Interviewer: What surface of the target, a flavodoxin domain-containing protein, does this 65-residue minibinder cover?

Target: MNMVVVYYSGKGSNKFLAGKAADALDCEAVELKPRAPGLVMPATATKISFGNKPVTQDIAGFDRVVLCGPLYMGSIAAPCSDFIRKYGKAAKRIDFITCCGSTDEKKDDTFGYGRVFAKLKECLGSKAGEFEAFPIQLLLPEDKKNNDNEMMNTRMNDDNFNEAVQQRLYSFQSKLSR

Starting binder: MKKKLSKKQRKFLELREEAKKEIKELLKIAKDGGLDEEELQDKHDEFEESFKDRLGEIFPDSFDY

Predicted complex (target, then binder):
């Protein structure tokens, strides 16, 4: 199976997750390069598209594209939306993974990742693959999992990529190999 | 759907409308050609810092990763 990981990362967590996923899948990780890198969060909020620099890889040549990026304000980050807009027709299957600050248990139904996944599945239609979230709280000790200050200061890295996170990535990987 | 907007939801919608105007102004400045690439980048960085600060006042748990 021919795969590629395509990612955008704000402060590094999704770059780290994309690297782990690419290693697990034995494939390349490709960074999305927004044309307006200083405007990603405003673009996400307003849905005004600036686009990405071209991806040099032949997207149609992959059996699966694993898209990886943060969730901002209840949406996938604008570079990920822009990738889907430009390459979604050529892609055979699009999976999605995210290291995010939200959970389905968050009280604000606008910003839960489950709602984001539902919208993304609707958008991709028959091209929707497997979706998985790796919330920042999963990286934290149990007594800190609902502490906003701890979550705000945490980035996914080698020190906190614990067994629970590894098992979730393994579970995601196994769905793609079948 | 007749759900009454919360105070935070109203502030976020206001932030979105302000951001749309600011983006349109940045696009006009870029089209008019009065600034070089470095000056345009500086304006983008100033806007994003302001946007993130305003977003954080509305949603303190809305942060980058």
């Amino acid at each position: 199976m021919n795969m590629v990981v395509v990612y955008y990362s704000g402060k590094g967590s999704n770059k780290f997750l994309a690297g782990k996923a690419a290693d697990a899948l034995d494939c390349e990780a490709v960074e999305l390069k927004p044309r307006a890198p200083g405007l990603v969060m405003p673009a996400t909020a307003t849905k005004i598209s600036f686009g990405n620099k071209p991806v040099t890889q032949d997207i149609a040549g992959f059996d699966r594209v694993v898209l990886c990026g943060p969730l901002y304000m209840g949406s996938i980050a604008a570079p990920c939306s822009d990738f889907i807009r430009k390459y979604g027709k050529a892609a055979k299957r699009i999976d999605f993974i995210t290291c995010c600050g939200s959970t389905d248990e968050k009280k604000d139904d606008t910003f839960g990742y489950g709602r984001v996944f539902a919208k993304l599945k609707e958008c991709l239609g028959s091209k929707a693959g497997e979706f998985e979230a790796f919330p920042i709280q999963l990286l934290l000790p149990e007594d800190k999992k609902n502490n906003d200050n701890e979550m705000m200061n945490t980035r996914m890295n080698d020190d906190n990529f614990n067994e629970a996170v590894q098992q979730r990535l393994y579970s995601f990987q196994s769905k793609l190999s079948r | 759907m007749k759900k009454k907007l919360s105070k935070k939801q109203r502030k976020f919608l206001e932030l979105r409308e302000e951001a749309k105007k600011e983006i349109k102004e940045l696009l006009k400045i870029a089209k008019d050609g009065g600034l070089d690439e470095e000056e345009l980048q500086d304006k983008h960085d100033e806007f994003e810092e302001s946007f993130k600060d305003r977003l954080g006042e509305i949603f303190p748990d809305s942060f980058d990763y």

Designer: Its two helices lie across a largely hydrophobic patch formed by the target's Leu39, Met41, Pro42, Ala45, Ile48, Phe50 and Met73. Its tail reaches toward the target's Lys11, Tyr72 and Met152. None of these binders has been made or tested, so every structure and binding effect here is a prediction.

Interviewer: Which is predicted to bind more tightly, the starting design or the binder mutant Phe51→Leu?

Designer: The starting design, by far. Phe51, on the second helix, sits against the target's Met41, Pro42, Ala45 and Met73. With leucine, no reliable binding arrangement emerges, suggesting that the broad ring is needed to span them.

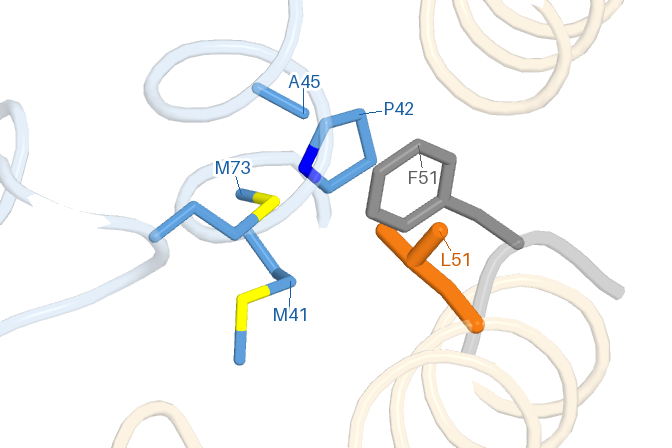
Phe51→Leu beside the target's Met41, Pro42, Ala45 and Met73, with the old side chain gray, the new one orange and target residues blue. Only one of the repeated predictions is pictured each time, with dashes for its possible hydrogen bonds; the description keeps to bonds found in a majority of the models.

Interviewer: Is predicted binding lower or higher after His44→Phe/Phe47→Trp/Phe59→Ile?

Designer: Much lower. His44 and Phe47 share the target's Leu39, and Phe59 rests on its Phe111. Larger rings may crowd Leu39, but the mutant's placement is too uncertain to tell.

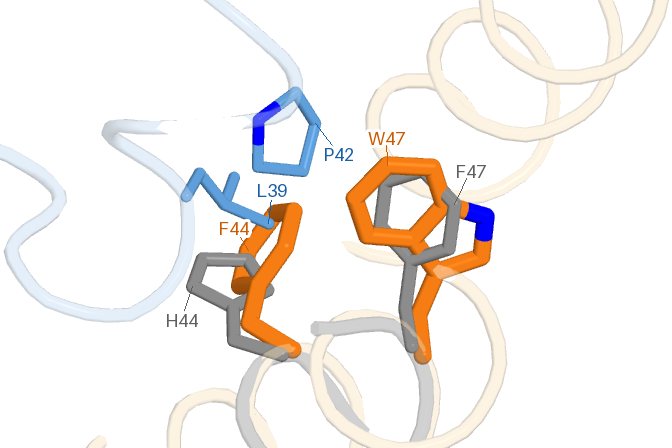
Phe47→Trp and His44→Phe, overlaid on the earlier pose, near the target's Leu39 and Pro42.

Interviewer: Is Asp64→Phe likely to hurt the interaction?

Designer: No, it probably stays the same, and the starting design remains the working design. This tail position gives up the target's Gly10, Lys11 and a hydrogen bond to Tyr72, but lays its ring against Met41 and Tyr72. Hydrophobic packing may offset the polar loss.

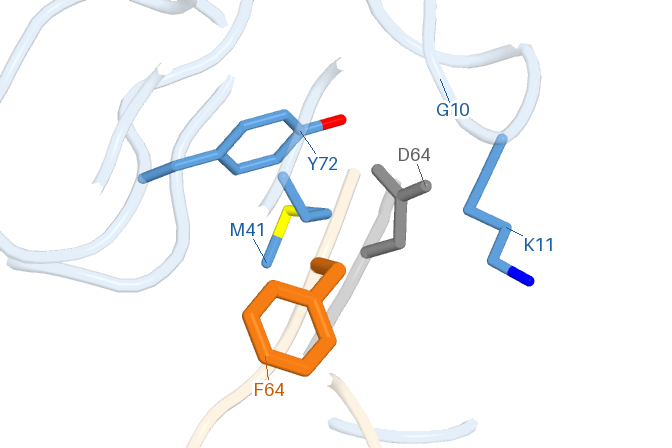
Asp64→Phe with the target's Gly10, Lys11, Met41 and Tyr72.

Interviewer: Will the target be bound less tightly after Glu48→Ile/Lys52→Val/Asp64→Trp?

Designer: Yes, far less in the prediction, with no dependable pose. Glu48 lay against the target's Gly38 and Pro42, and Lys52 against Met41. Two beta-branched replacements could unsettle the second helix, though the tail's tryptophan might also be responsible.

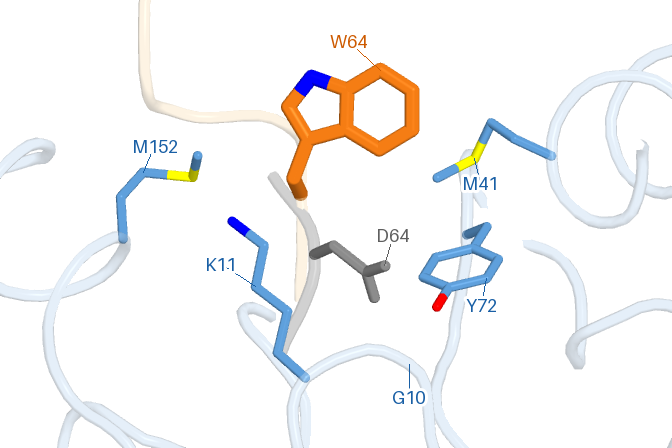
Asp64→Trp among the target's Gly10, Lys11, Met41, Tyr72 and Met152.

Interviewer: How does Asp45→Asn compare with the working design?

Designer: It is predicted to bind more tightly and becomes the working design. Either side chain only grazes the target's Gly38, so contacts don't explain the gain. Removing a charge from an acidic stretch of the second helix may help.

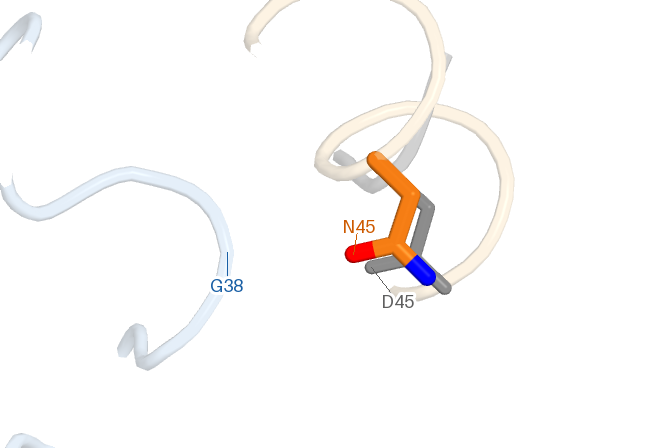
Asp45→Asn next to the target's Gly38.

Interviewer: Does Leu55→Phe/Phe63→Tyr/Tyr65→Gln lower or raise predicted binding?

Designer: It lowers it. Phe55 adds contact with the target's Phe111, Tyr63 hydrogen-bonds to Asp148, and Gln65 bonds to Ser13. However, position 65 leaves the target's Gly101, and the binder's Asp64 loses its bond to Tyr72. The new contacts apparently don't cover the costs.

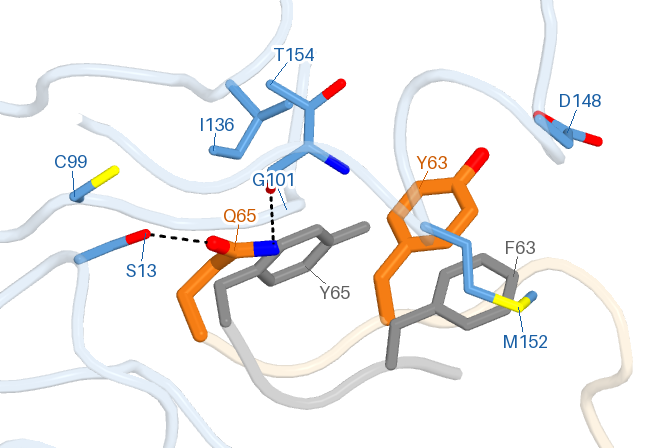
Tyr65→Gln and Phe63→Tyr with the target's Ser13, Gly101, Asp148 and Met152.

Interviewer: Would Lys20→Arg/Ile23→Ala/Asp64→Gln harm the interaction?

Designer: Yes, probably severely, and no convincing complex forms. On the first helix, Lys20 and Ile23 cover the target's Thr46 and Ile48, with Ile23 also reaching Pro42 and Phe50. Alanine could leave a gap there, although the edits aren't separated.

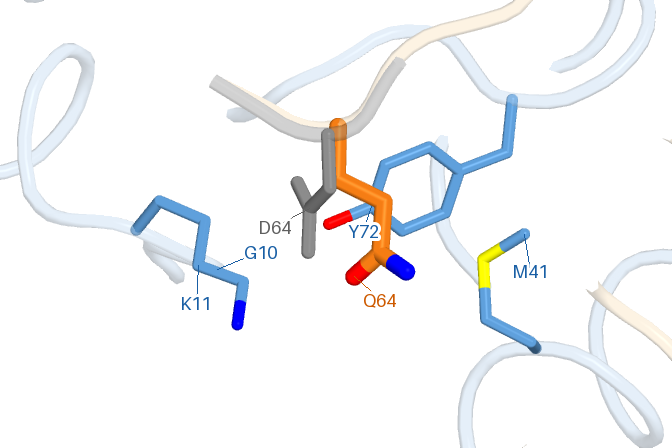
Asp64→Gln near the target's Gly10, Lys11, Met41 and Tyr72.

Interviewer: Is the target held less tightly with Phe63→Tyr alone?

Designer: No, about equally in the prediction, so Phe63 stays. Both rings rest on the target's Met152, and this time the hydroxyl makes no bond to Asp148.

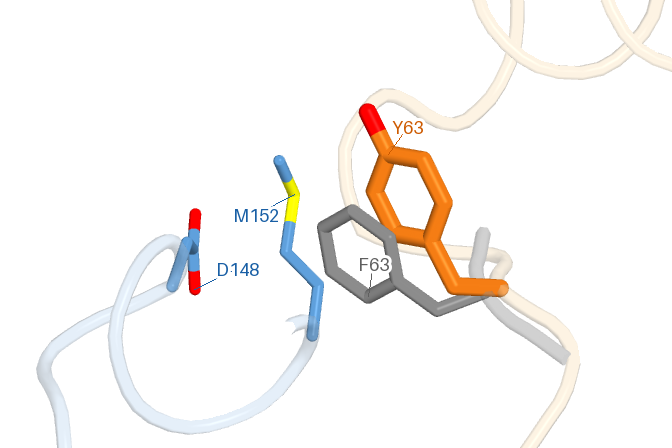
Phe63→Tyr beside the target's Asp148 and Met152.

Interviewer: Which should bind better, Gln9→Arg/Arg16→Asn/Lys52→Arg or the working design?

Designer: The working design, by a wide predicted margin. Position 9 makes no lasting contact either way. Asn16 gains a hydrogen bond to the backbone of the target's Thr46 but stops packing on Ala45, while Arg52 remains a positive charge near the target's Lys11. The lost packing may matter, but the size of the drop is unexplained.

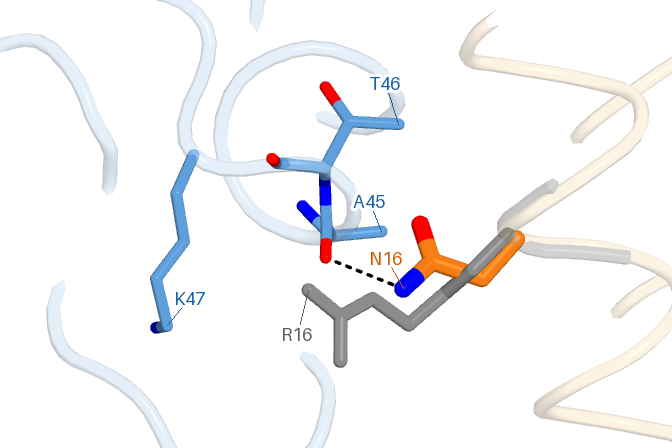
Arg16→Asn with the target's Ala45, Thr46 and Lys47.

Interviewer: Is binding expected to fall or rise with Ala19→Leu/Phe47→Leu/Phe51→Met?

Designer: To fall steeply, leaving no trustworthy pose. Ala19 only brushed the target's Thr46, and Phe47 covered Leu39 and Pro42. Losing the Phe51 ring is my main suspect, since that alone was so costly earlier.

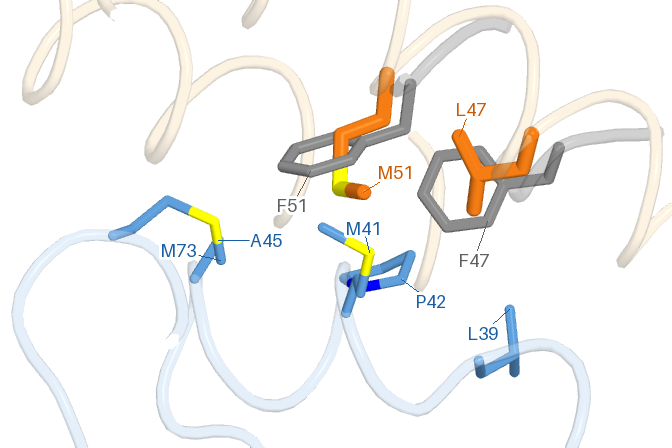
Phe51→Met and Phe47→Leu by the target's Leu39, Met41, Pro42, Ala45 and Met73.

Interviewer: Is Leu55→Phe by itself likely to hurt?

Designer: Yes, the predicted loss is large. The ring keeps the target's Met73 and adds Phe111, but the binder's Glu48 loses a hydrogen bond to the backbone of Val40. Extra bulk may shift the second helix.

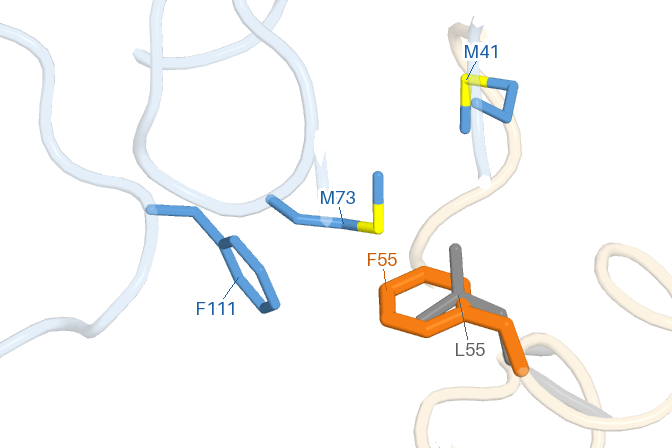
Leu55→Phe with the target's Met41, Met73 and Phe111.

Interviewer: Will Phe47→Leu/Asp64→Phe/Tyr65→Gln loosen the binder's hold?

Designer: No, it is predicted to tighten it, and this becomes the working design. Leu47 retains the target's Leu39 and Pro42, and Phe64 lies against Met41 and Tyr72. Gln65 hydrogen-bonds to Ser13, while its backbone pairs with Gly10 and Lys11. The binder's Glu48 also gains Leu39 and Met41, hinting that the second helix settles closer.

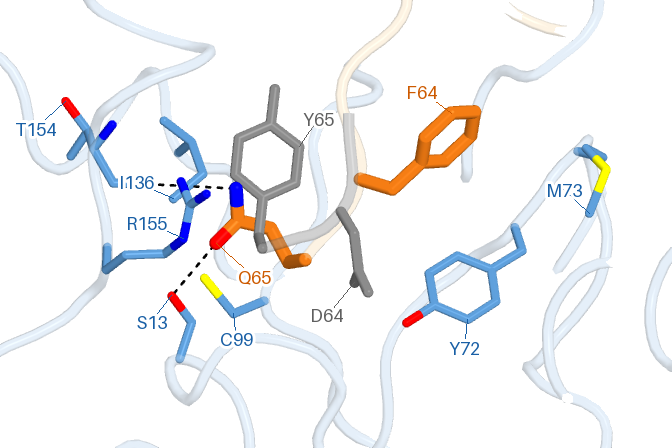
Tyr65→Gln and Asp64→Phe with the target's Ser13, Tyr72, Cys99 and Ile136.

Interviewer: Which is the tighter predicted binder, Lys20→Gln/Gln41→Arg/Phe64→Asn or the working design?

Designer: The working design, by a long way, and the mutant has no well-defined placement. Gln41 hardly reached the target's Pro37 and Gly38. Disturbing Lys20's packing on Ile48 or removing Phe64's ring from Met41 seems more likely to matter.

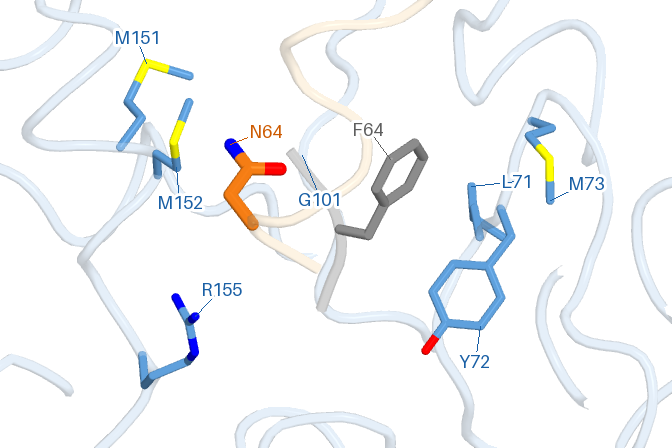
Phe64→Asn, overlaid on the earlier pose, near the target's Tyr72, Met73 and Met152.

Interviewer: Is modelled binding lower or higher after the reversion Leu47→Phe?

Designer: Lower, so leucine itself helps in this background. Both residues touch the target's Leu39 and Pro42. With the ring, the first helix gains contacts but the binder's Glu48 loses Leu39, so the smaller side chain may let the second helix fit better.

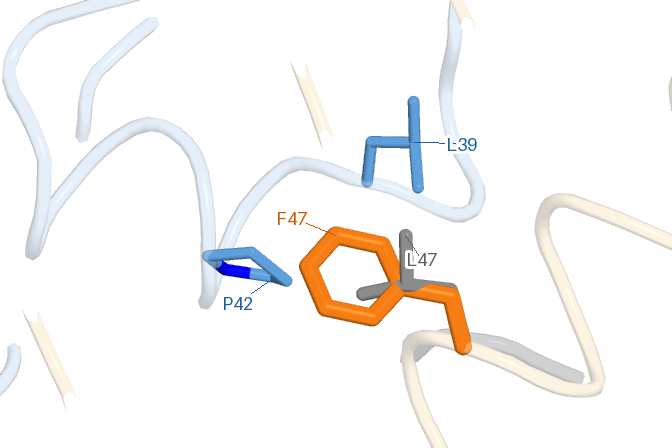
Leu47→Phe against the target's Leu39 and Pro42.

Interviewer: Is Leu26→Met/Glu48→Val/Leu55→Tyr likely to damage the interaction?

Designer: Yes, badly, with no credible complex predicted. Leu26 only skimmed the target's Leu39, whereas Glu48 hydrogen-bonded to the backbone of Val40 and Met41. The mutant repeats two features of earlier losses, beta-branching at 48 and a ring at 55, and either could contribute.

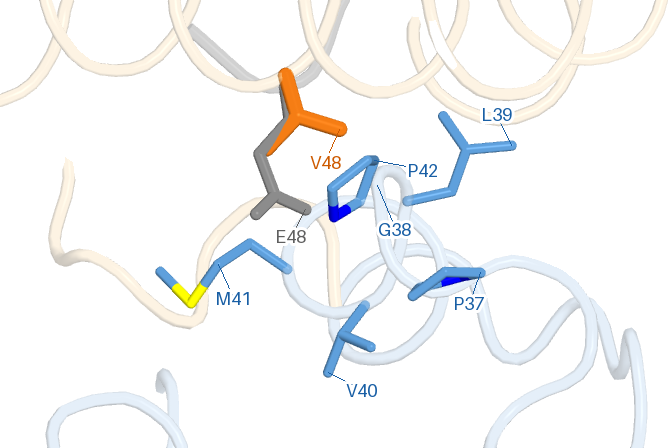
Glu48→Val, overlaid on the earlier pose, along the target's Pro37 to Pro42.

Interviewer: Will the target be bound less tightly after Arg16→Lys/Glu48→Gly/Gly56→Leu?

Designer: No, more tightly in the prediction, making this the working design. Lys16 keeps the target's Ala45, Leu56 makes no lasting contact, and Gly48 gives up glutamate's packing and hydrogen bonds. Elsewhere, the binder's His44 gains Ala36 and its Leu27 gains Phe50. Glycine may make room for the target's backbone while leucine steadies the helix, but no edit can be credited individually.

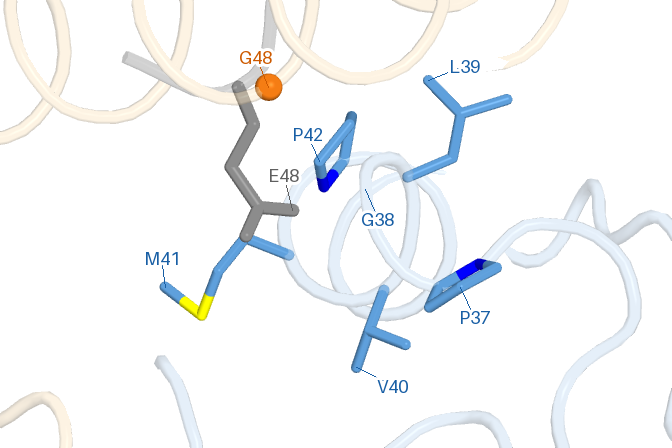
Glu48→Gly along the target's Pro37 to Pro42.

Interviewer: Which does the prediction prefer, Phe12→Ile/Lys16→Glu/Phe64→Arg or the working design?

Designer: The working design, strongly. Ile12 loses the target's Met73, Glu16 scarcely reaches Ala45, and Arg64 leaves Met41. The binder's Gln65 also loses its bonds to Lys11 and Ser13. Several supports seem to give way together.

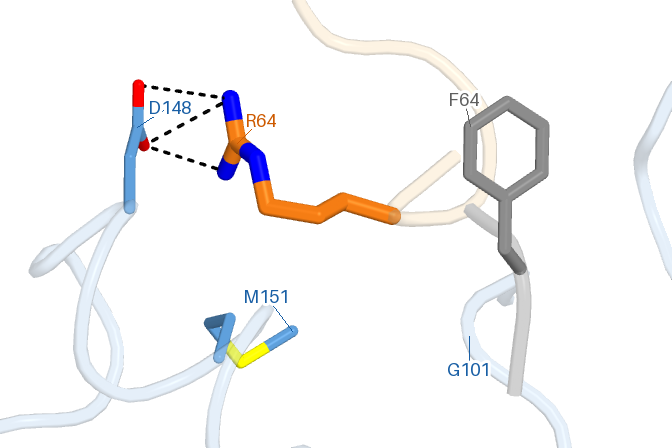
Phe64→Arg, with the old binder overlaid on the new pose, near the target's Gly101, Asp148 and Met151.

Interviewer: Which design comes out best overall?

Designer: The one carrying Arg16→Lys/Asp45→Asn/Phe47→Leu/Glu48→Gly/Gly56→Leu/Asp64→Phe/Tyr65→Gln. It has a confidently modelled interface and is predicted to bind far better than the start.

Final binder: MKKKLSKKQRKFLELKEEAKKEIKELLKIAKDGGLDEEELQDKHNELGESFKDRLLEIFPDSFFQ

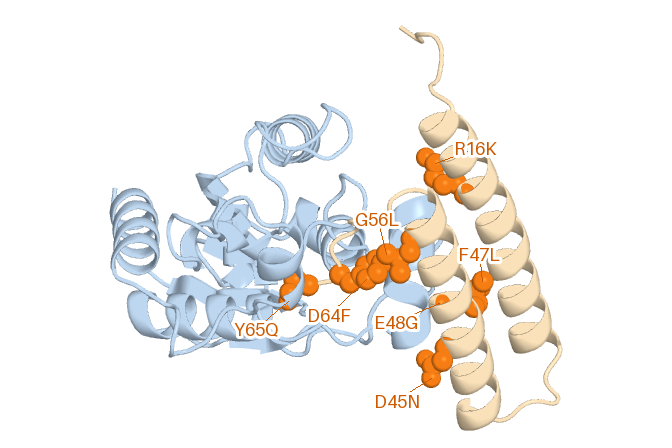
The whole final complex, with the target pale blue, the binder pale orange and side chains that differ from the start as orange spheres.

Interviewer: What does this target want from a binder?

Designer: The predictions favor hydrophobic side chains sized to fit. The clearest cases are phenylalanine at binder position 51, spanning the target's Met41, Pro42, Ala45 and Met73, and leucines at 47 and 55, against Leu39 and Met73. Asparagine is preferred to aspartate at 45.

With less certainty, since these changed only in groups, they favor Phe12 on the target's Met73, long lysines at 16 and 20 over Ala45 and Ile48, Ile23 against Pro42, and glycine at 48 alongside Leu56. In the tail, they favor rings at 63 and 64 against the target's methionines, with Gln65 hydrogen-bonding to Ser13.

They argue against shrinking Phe51, putting rings at 47 or 55 and, tentatively, beta-branching at 48. Added contacts alone don't make for a better predicted binder.